Redesigning a minibinder against a Hydra ovomucoid-like protein

The target is an ovomucoid-like protein from Hydra vulgaris.

Target sequence: MPVRCKNACSSVFCPSYPSASCIVDRCNSCQAKFMLLSKDVTNDCGSVCNEVCNTVFDPICANNGLTYENECFLNVARCKSKGKIKLAYRGECKLNYL

Starting binder sequence: MSRRERRRAIRETIRFFERARRGEASASEFRRFVRRLKRFADEGDYPFRVQVRYAQYRADRGARPRQFRGVSERIIRYLRRLL

The predicted pose of the binder on its target:
Amino acid sequence: MPVRCKNACSSVFCPSYPSASCIVDRCNSCQAKFMLLSKDVTNDCGSVCNEVCNTVFDPICANNGLTYENECFLNVARCKSKGKIKLAYRGECKLNYL
Amino acid sequence: MSRRERRRAIRETIRFFERARRGEASASEFRRFVRRLKRFADEGDYPFRVQVRYAQYRADRGARPRQFRGVSERIIRYLRRLL
């Protein structure tokens, strides 16, 4: 196995802040930390995905080929997929991608 | 609705989306069958529920079935899992 301080971020996610960046804390046993706009939100992550979203149409195409109505819907999908579903590009998915 | 009736409704819906995938359906038919999907969506995973919401949004605004070839393929795959 190549690295002692492996990517702790590969197996964890932050339900309350799905858009938070995950970094590895090399100073504290290689633990994952979740950063949102330079703020450490790790202690506020919770354990349940929040599915409440407004219905404003501001579409995002995800890497699973689906168009999400807005970023909130995408973030629910990111949470429920534990980060596997991600933004591919802003806007509706292209016709051939449908 | 009985279990047999539900399966029949699912099969009919699959046949429609197979036609829609080939571009052989009207916009009004597409809108009608997309609305039917809501009857099954609450039992699906979150990505399917989102797919149904998006398809409904576009269908209500006159999108043609040809524009949803990939979506129709995903809908068919999902519905087959319910049989």

Every structure and binding change described here is a computational prediction, not a measurement.

1. The S28R+R35E+V50M variant is built from the starting binder, and it is predicted to bind far more strongly. On the binder's third helix, valine 50 touches target Y68, while the longer methionine also reaches target F73. Elsewhere, binder R77 gains a hydrogen bond to the backbone of target L98, and binder R49 loses both a salt bridge to target E51 and a repulsive approach to target K80. Binder positions 28 and 35 make no lasting contact, so methionine is the likeliest contributor, though its effect is not isolated. This variant becomes the parent sequence.

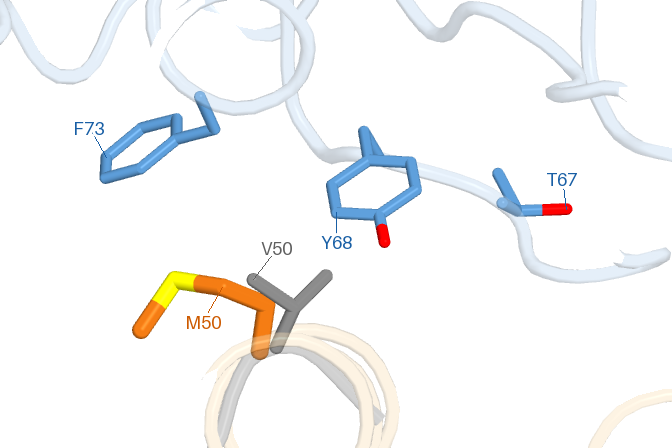
V50M beside target T67, Y68 and F73, with the old side chain in gray, the new one in orange and target residues in blue. Throughout, dashed lines are the polar contacts of just the one model drawn; the description keeps to bonds found in a majority of the models.

2. Modelling Y57R against the target places it far below the parent sequence. On the binder's third helix, Y57 rests against target F57, and with arginine no convincing bound arrangement emerges. A flexible, charged side chain seems a poor substitute for an aromatic ring here.

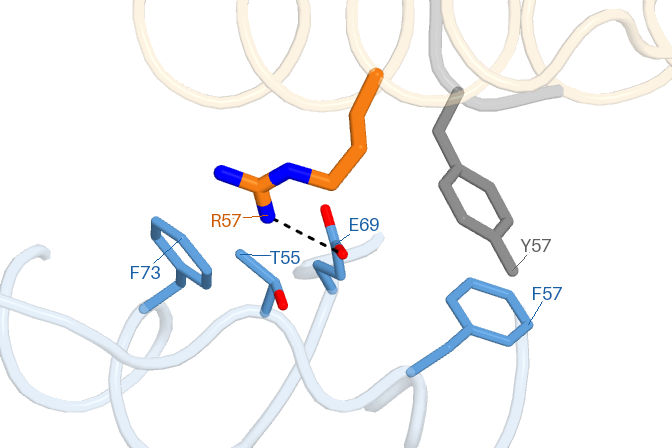
Y57R near target T55, F57, E69 and F73.

3. The Y46V variant's engagement with the target is expected to fade sharply. Binder Y46, also on the third helix, lies against V76, A77 and K80 of the target's helix. The variant cannot be placed reliably, perhaps because valine is too short to cover that surface.

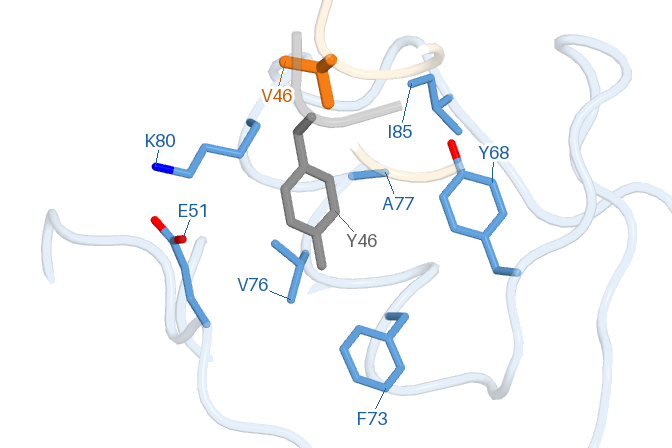
Y46V with nearby target residues, including V76, A77 and K80.

4. Built from the parent sequence, T13S+M50V+Q51L is predicted to be a much weaker binder, with no dependable complex. Binder T13 has no regular target partner, but M50 contacts target Y68 and F73, and binder Q51 contacts target L66. Losing methionine's reach may hurt, yet the starting binder docks with valine there, so the other swaps probably contribute.

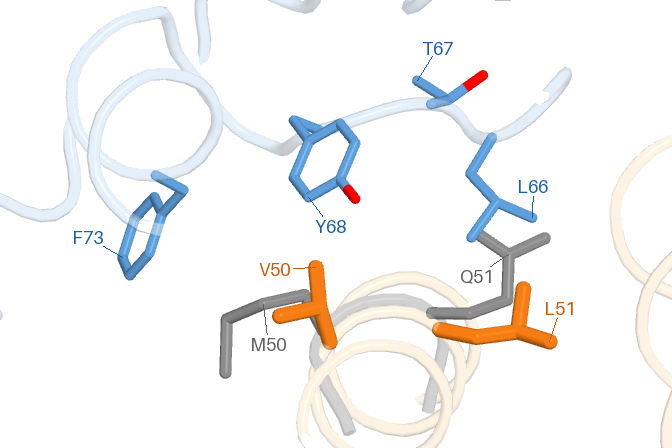
M50V+Q51L overlaid on the parent's pose, near target L66, T67, Y68 and F73.

5. The prediction for R69G puts it below the parent sequence. On the binder's fourth helix, R69 leans on target L95, a contact glycine cannot keep. Hydrogen bonds from binder R74 and R77 to the backbone of target Y97 and L98 also disappear. Glycine may loosen the helix that holds the target's tail.

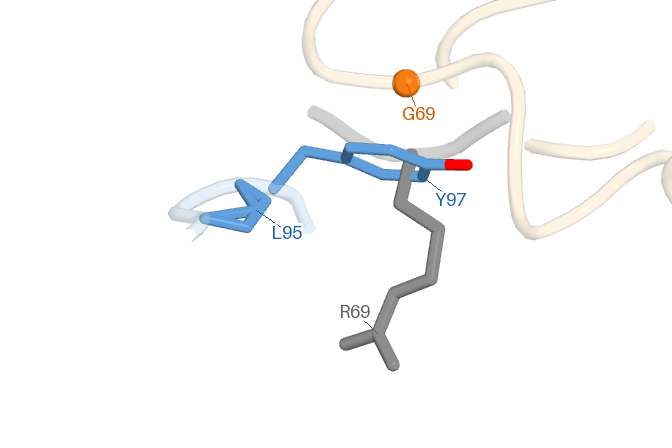
R69G beside target L95 and Y97.

6. With Y46S+M50R+R74Y, predicted engagement drops steeply, and no clear binding mode remains. The swaps remove the ring lying on the target's helix, put a charge beside target Y68 and F73, and replace the arginine that bonds to the backbone of target G65 and Y97. Any of these could be responsible.

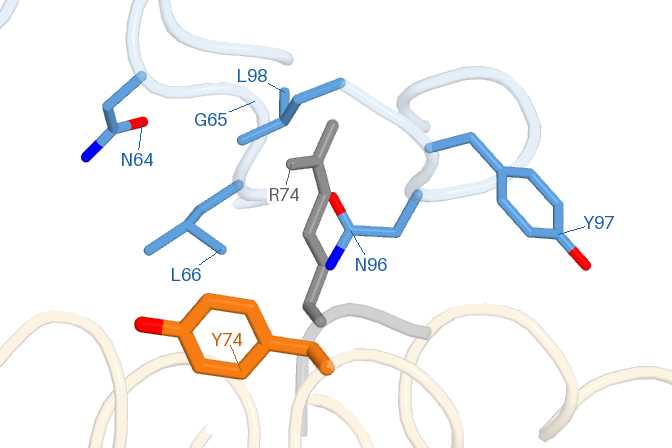
R74Y among target residues including G65, L66 and Y97.

7. The R74K variant comes from the same parent sequence and is predicted to be the stronger binder. Lysine keeps the hydrogen bonds to the backbone of target G65 and Y97 and still rests on target L66, giving up only the packing against G65. Both side chains are positive donors suited to backbone carbonyls, so the contacts do not explain the gain. K74 joins the parent sequence.

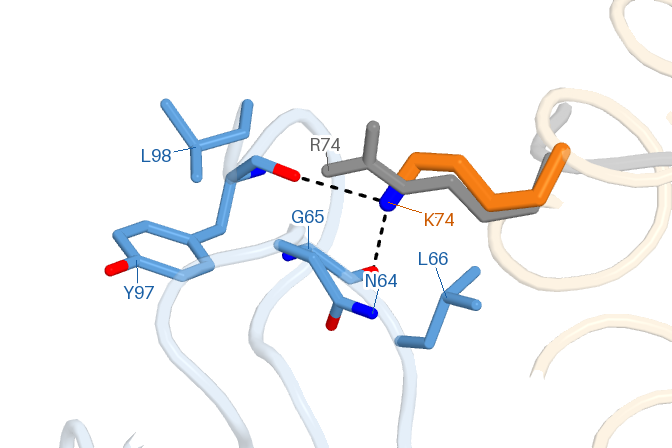
R74K near target N64, G65, L66, Y97 and L98.

8. Modelling places A20V+R58K+R66E below the parent sequence. Lysine at binder position 58 preserves the salt bridge to target E92, and binder positions 20 and 66 have no stable contact before or after. Along the fourth helix, however, V71 picks up target L98, while binder R69 leaves target L95 and binder K74 lets go of target G65 and L66. The cost may come from an indirect shift of that helix.

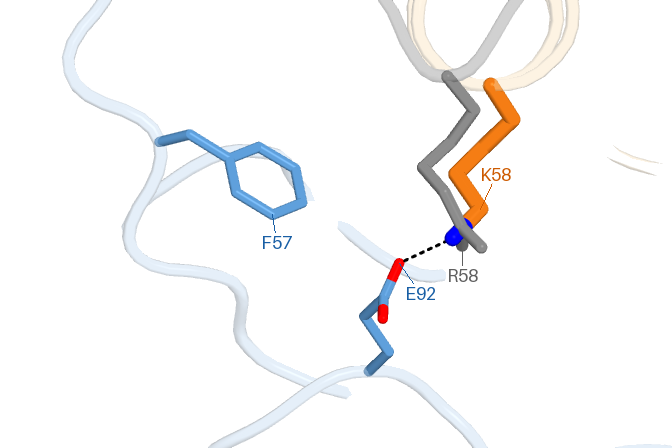
R58K beside target F57 and E92.

9. When Y57R is made in the parent sequence carrying K74, engagement is expected to fall heavily. The tyrosine that meets target F57 is gone, and again no trustworthy complex forms. The gain on the fourth helix apparently cannot compensate.

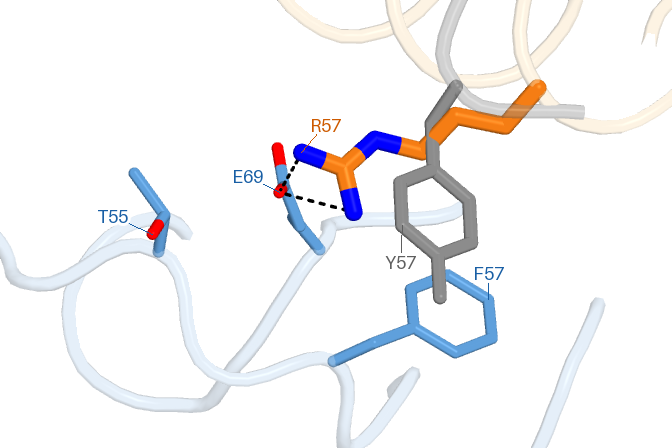
Y57R alongside target T55, F57 and E69.

10. The Y78V variant is computed to be a far weaker binder than the parent sequence. Neither residue at this fourth-helix position touches the target consistently, yet binder R69 loses target L95, and binder K74 and R77 lose their bonds to target Y97 and L98. The large tyrosine may support the helix from within the binder, whereas valine is smaller and a poor helix former.

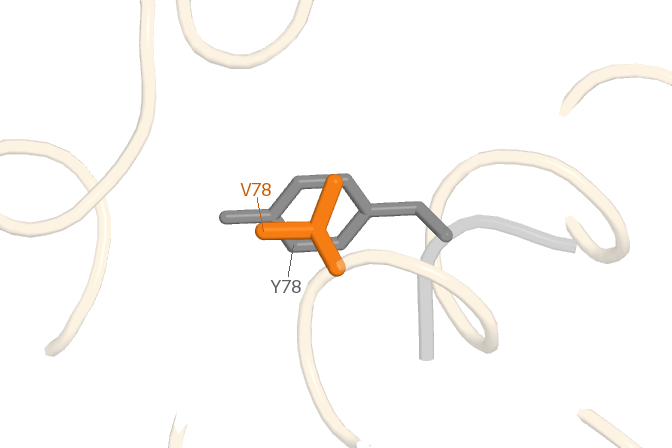
Y78V, with no target residue close enough to draw.

11. The calculation for Y57R+Y78V sets it far below the parent sequence, without a credible bound structure. Each swap is costly alone, and together they remove both the ring facing target F57 and the presumed support for the binder's fourth helix.

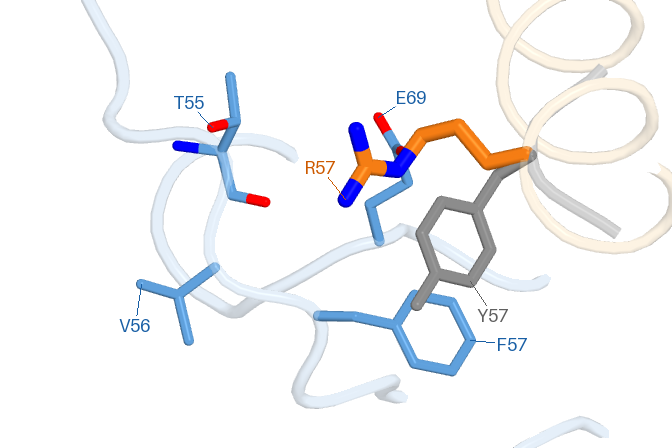
Y57R overlaid on the parent's pose, near target T55, V56, F57 and E69.

12. The R58K+E73R variant's engagement is predicted to intensify. Binder K58 retains the salt bridge to target E92. On the fourth helix, E73 has no lasting partner, but arginine hydrogen-bonds to the backbone of target L95, Y97 and L98. Unlike glutamate, it can donate to exposed carbonyls, which plausibly explains the gain, although neither swap is tested alone. Both enter the parent sequence.

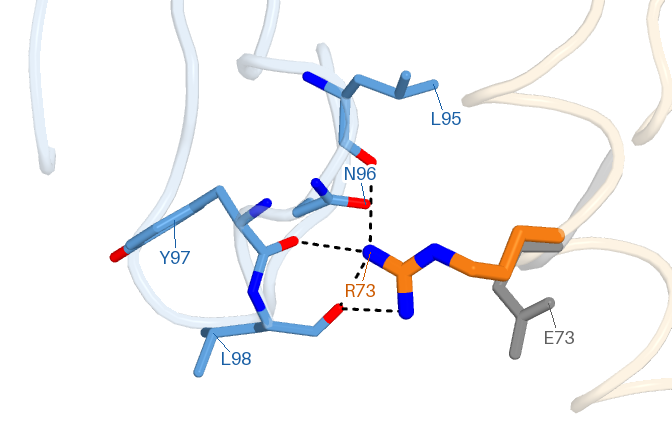
E73R beside target L95, N96, Y97 and L98.

13. Built from this updated parent sequence, Y57R+R66E+Q67E is predicted to bind far more weakly. Binder R57 trades target F57 for T55 and E69, forming a salt bridge with the latter. Binder R61 moves onto target F57, binder R53 stops packing against target E69, and the new glutamates make no persistent contact. An added salt bridge does not seem to replace the aromatic pairing, though the glutamates may share the blame.

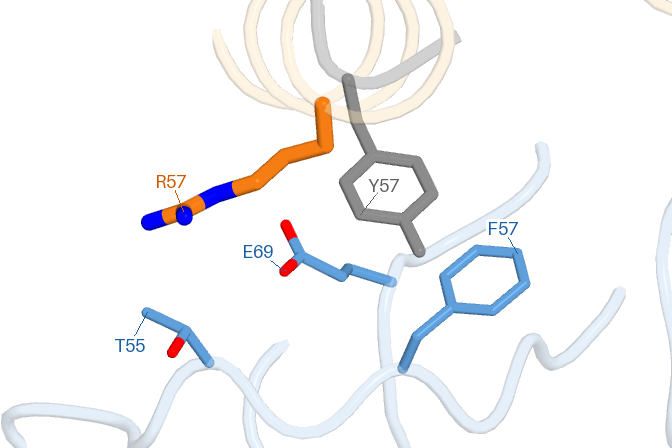
Y57R with target T55, F57 and E69.

14. Modelling Y46F+R53N puts it far beneath the parent sequence, with no reliable docking. Phenylalanine keeps the ring at binder position 46 but lacks the hydroxyl. Binder R53 packs against target E69 and F73 and forms a salt bridge with E69, a role that short, neutral asparagine is unlikely to fill. That looks like the larger disruption, but the effects cannot be separated.

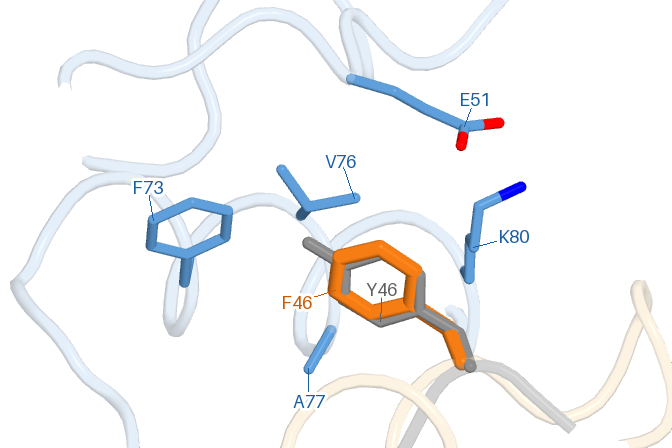
Y46F near target E51, F73, V76, A77 and K80.

15. With Y57R+R64S, expected engagement fades severely, and the binder's placement becomes uncertain. Binder R64 sits in a loop without a regular target contact. Losing the ring that meets target F57 is probably enough, given how Y57R fares alone.

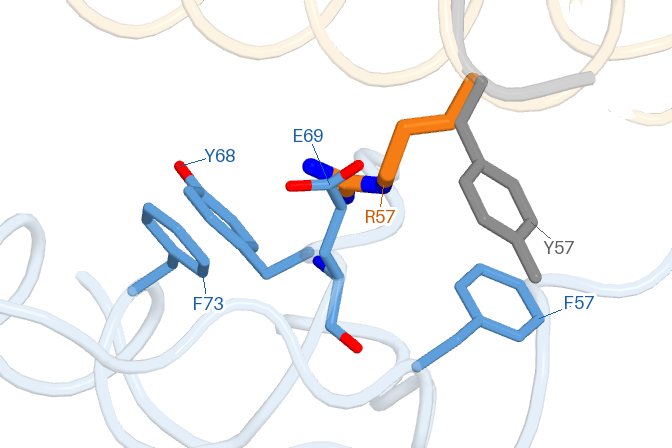
Y57R superimposed on the parent's pose, beside target F57, Y68, E69 and F73.

16. The R73Q+K74M variant is predicted to be a much weaker binder than the parent sequence. Binder Q73 only grazes target L95, N96 and L98, in place of arginine's backbone bonds. Binder M74 lies against target G65 and L66, but its side chain cannot donate hydrogen bonds to target G65 or Y97. This stretch of target appears to need positive donors as well as packing.

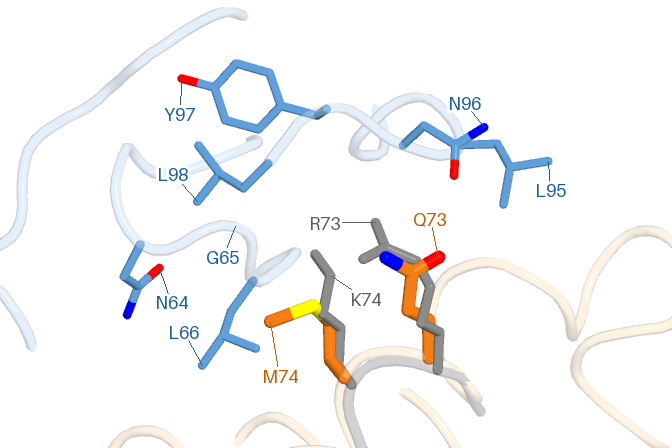
R73Q+K74M near target residues including G65, L66, L95, Y97 and L98.

17. The prediction for Q51L+K58M+R73D places it far below the parent sequence, with no well-defined complex. Leucine alters the contact with target L66, methionine removes the charge paired with target E92, and aspartate puts a negative charge where arginine bonds to the target's tail. The charge changes look unfavorable, though no swap is isolated.

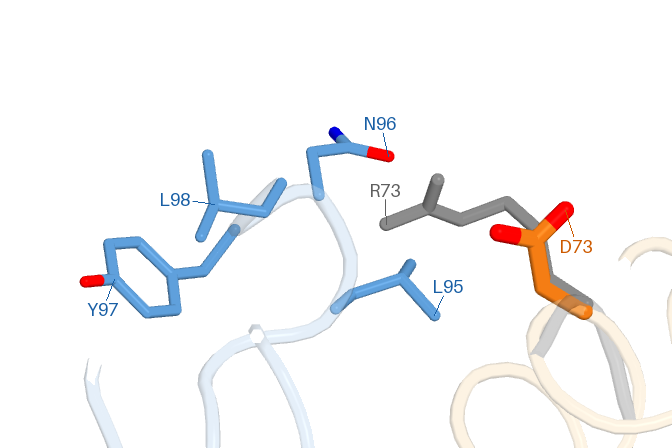
R73D overlaid on the parent's pose, near target L95, N96, Y97 and L98.

18. With Y57R alone in the current parent sequence, engagement is expected to weaken greatly. No convincing bound structure appears, suggesting that even the bonds from binder R73 cannot offset losing the tyrosine against target F57.

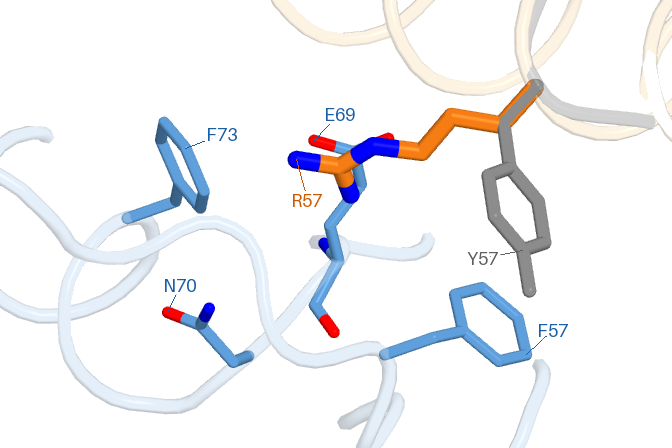
Y57R laid over the parent's pose, with target F57, E69, N70 and F73.

The best design is variant 12, which carries S28R+R35E+V50M+R58K+E73R+R74K. Its interface is modelled with confidence, and it is predicted to bind far better than the starting binder.

Final binder sequence: MSRRERRRAIRETIRFFERARRGEASAREFRRFVERLKRFADEGDYPFRMQVRYAQYKADRGARPRQFRGVSRKIIRYLRRLL

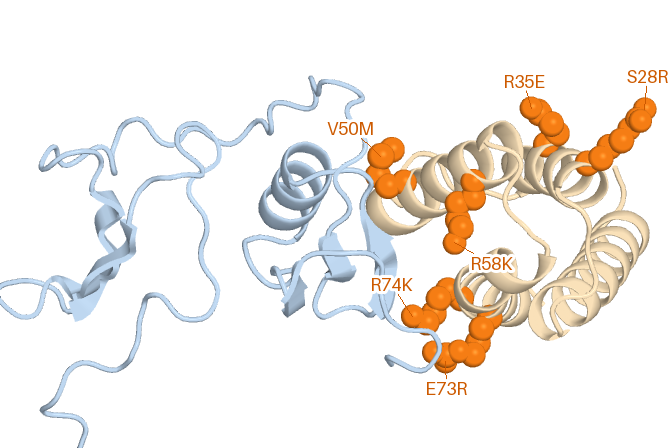
The final complex, with the target in pale blue, the binder in pale orange and side chains that differ from the start as orange spheres.

On the binder's third helix, the predictions favor large packing side chains: Y46 against target V76, A77 and K80, M50 against target Y68 and F73, and Y57 against target F57. Binder Y54, never swapped, also meets target F57 and T67 and hydrogen-bonds to target E92, while binder Q51 rests on target L66. Positive residues at binder positions 53 and 58 pair with target E69 and E92, and either arginine or lysine makes the bridge at 58.

On the fourth helix, the predictions favor long, positive donors facing the target's backbone: arginine at 73 and 77, and lysine over arginine at 74. They also favor keeping binder R69 against target L95, and binder Y78 despite its lack of a steady contact. They disfavor arginine at 57, valine at 46 or 78, and glycine at 69. Removing the positive charge at 53, 58, 73 or 74 also looks best avoided, though that evidence comes only from combined swaps.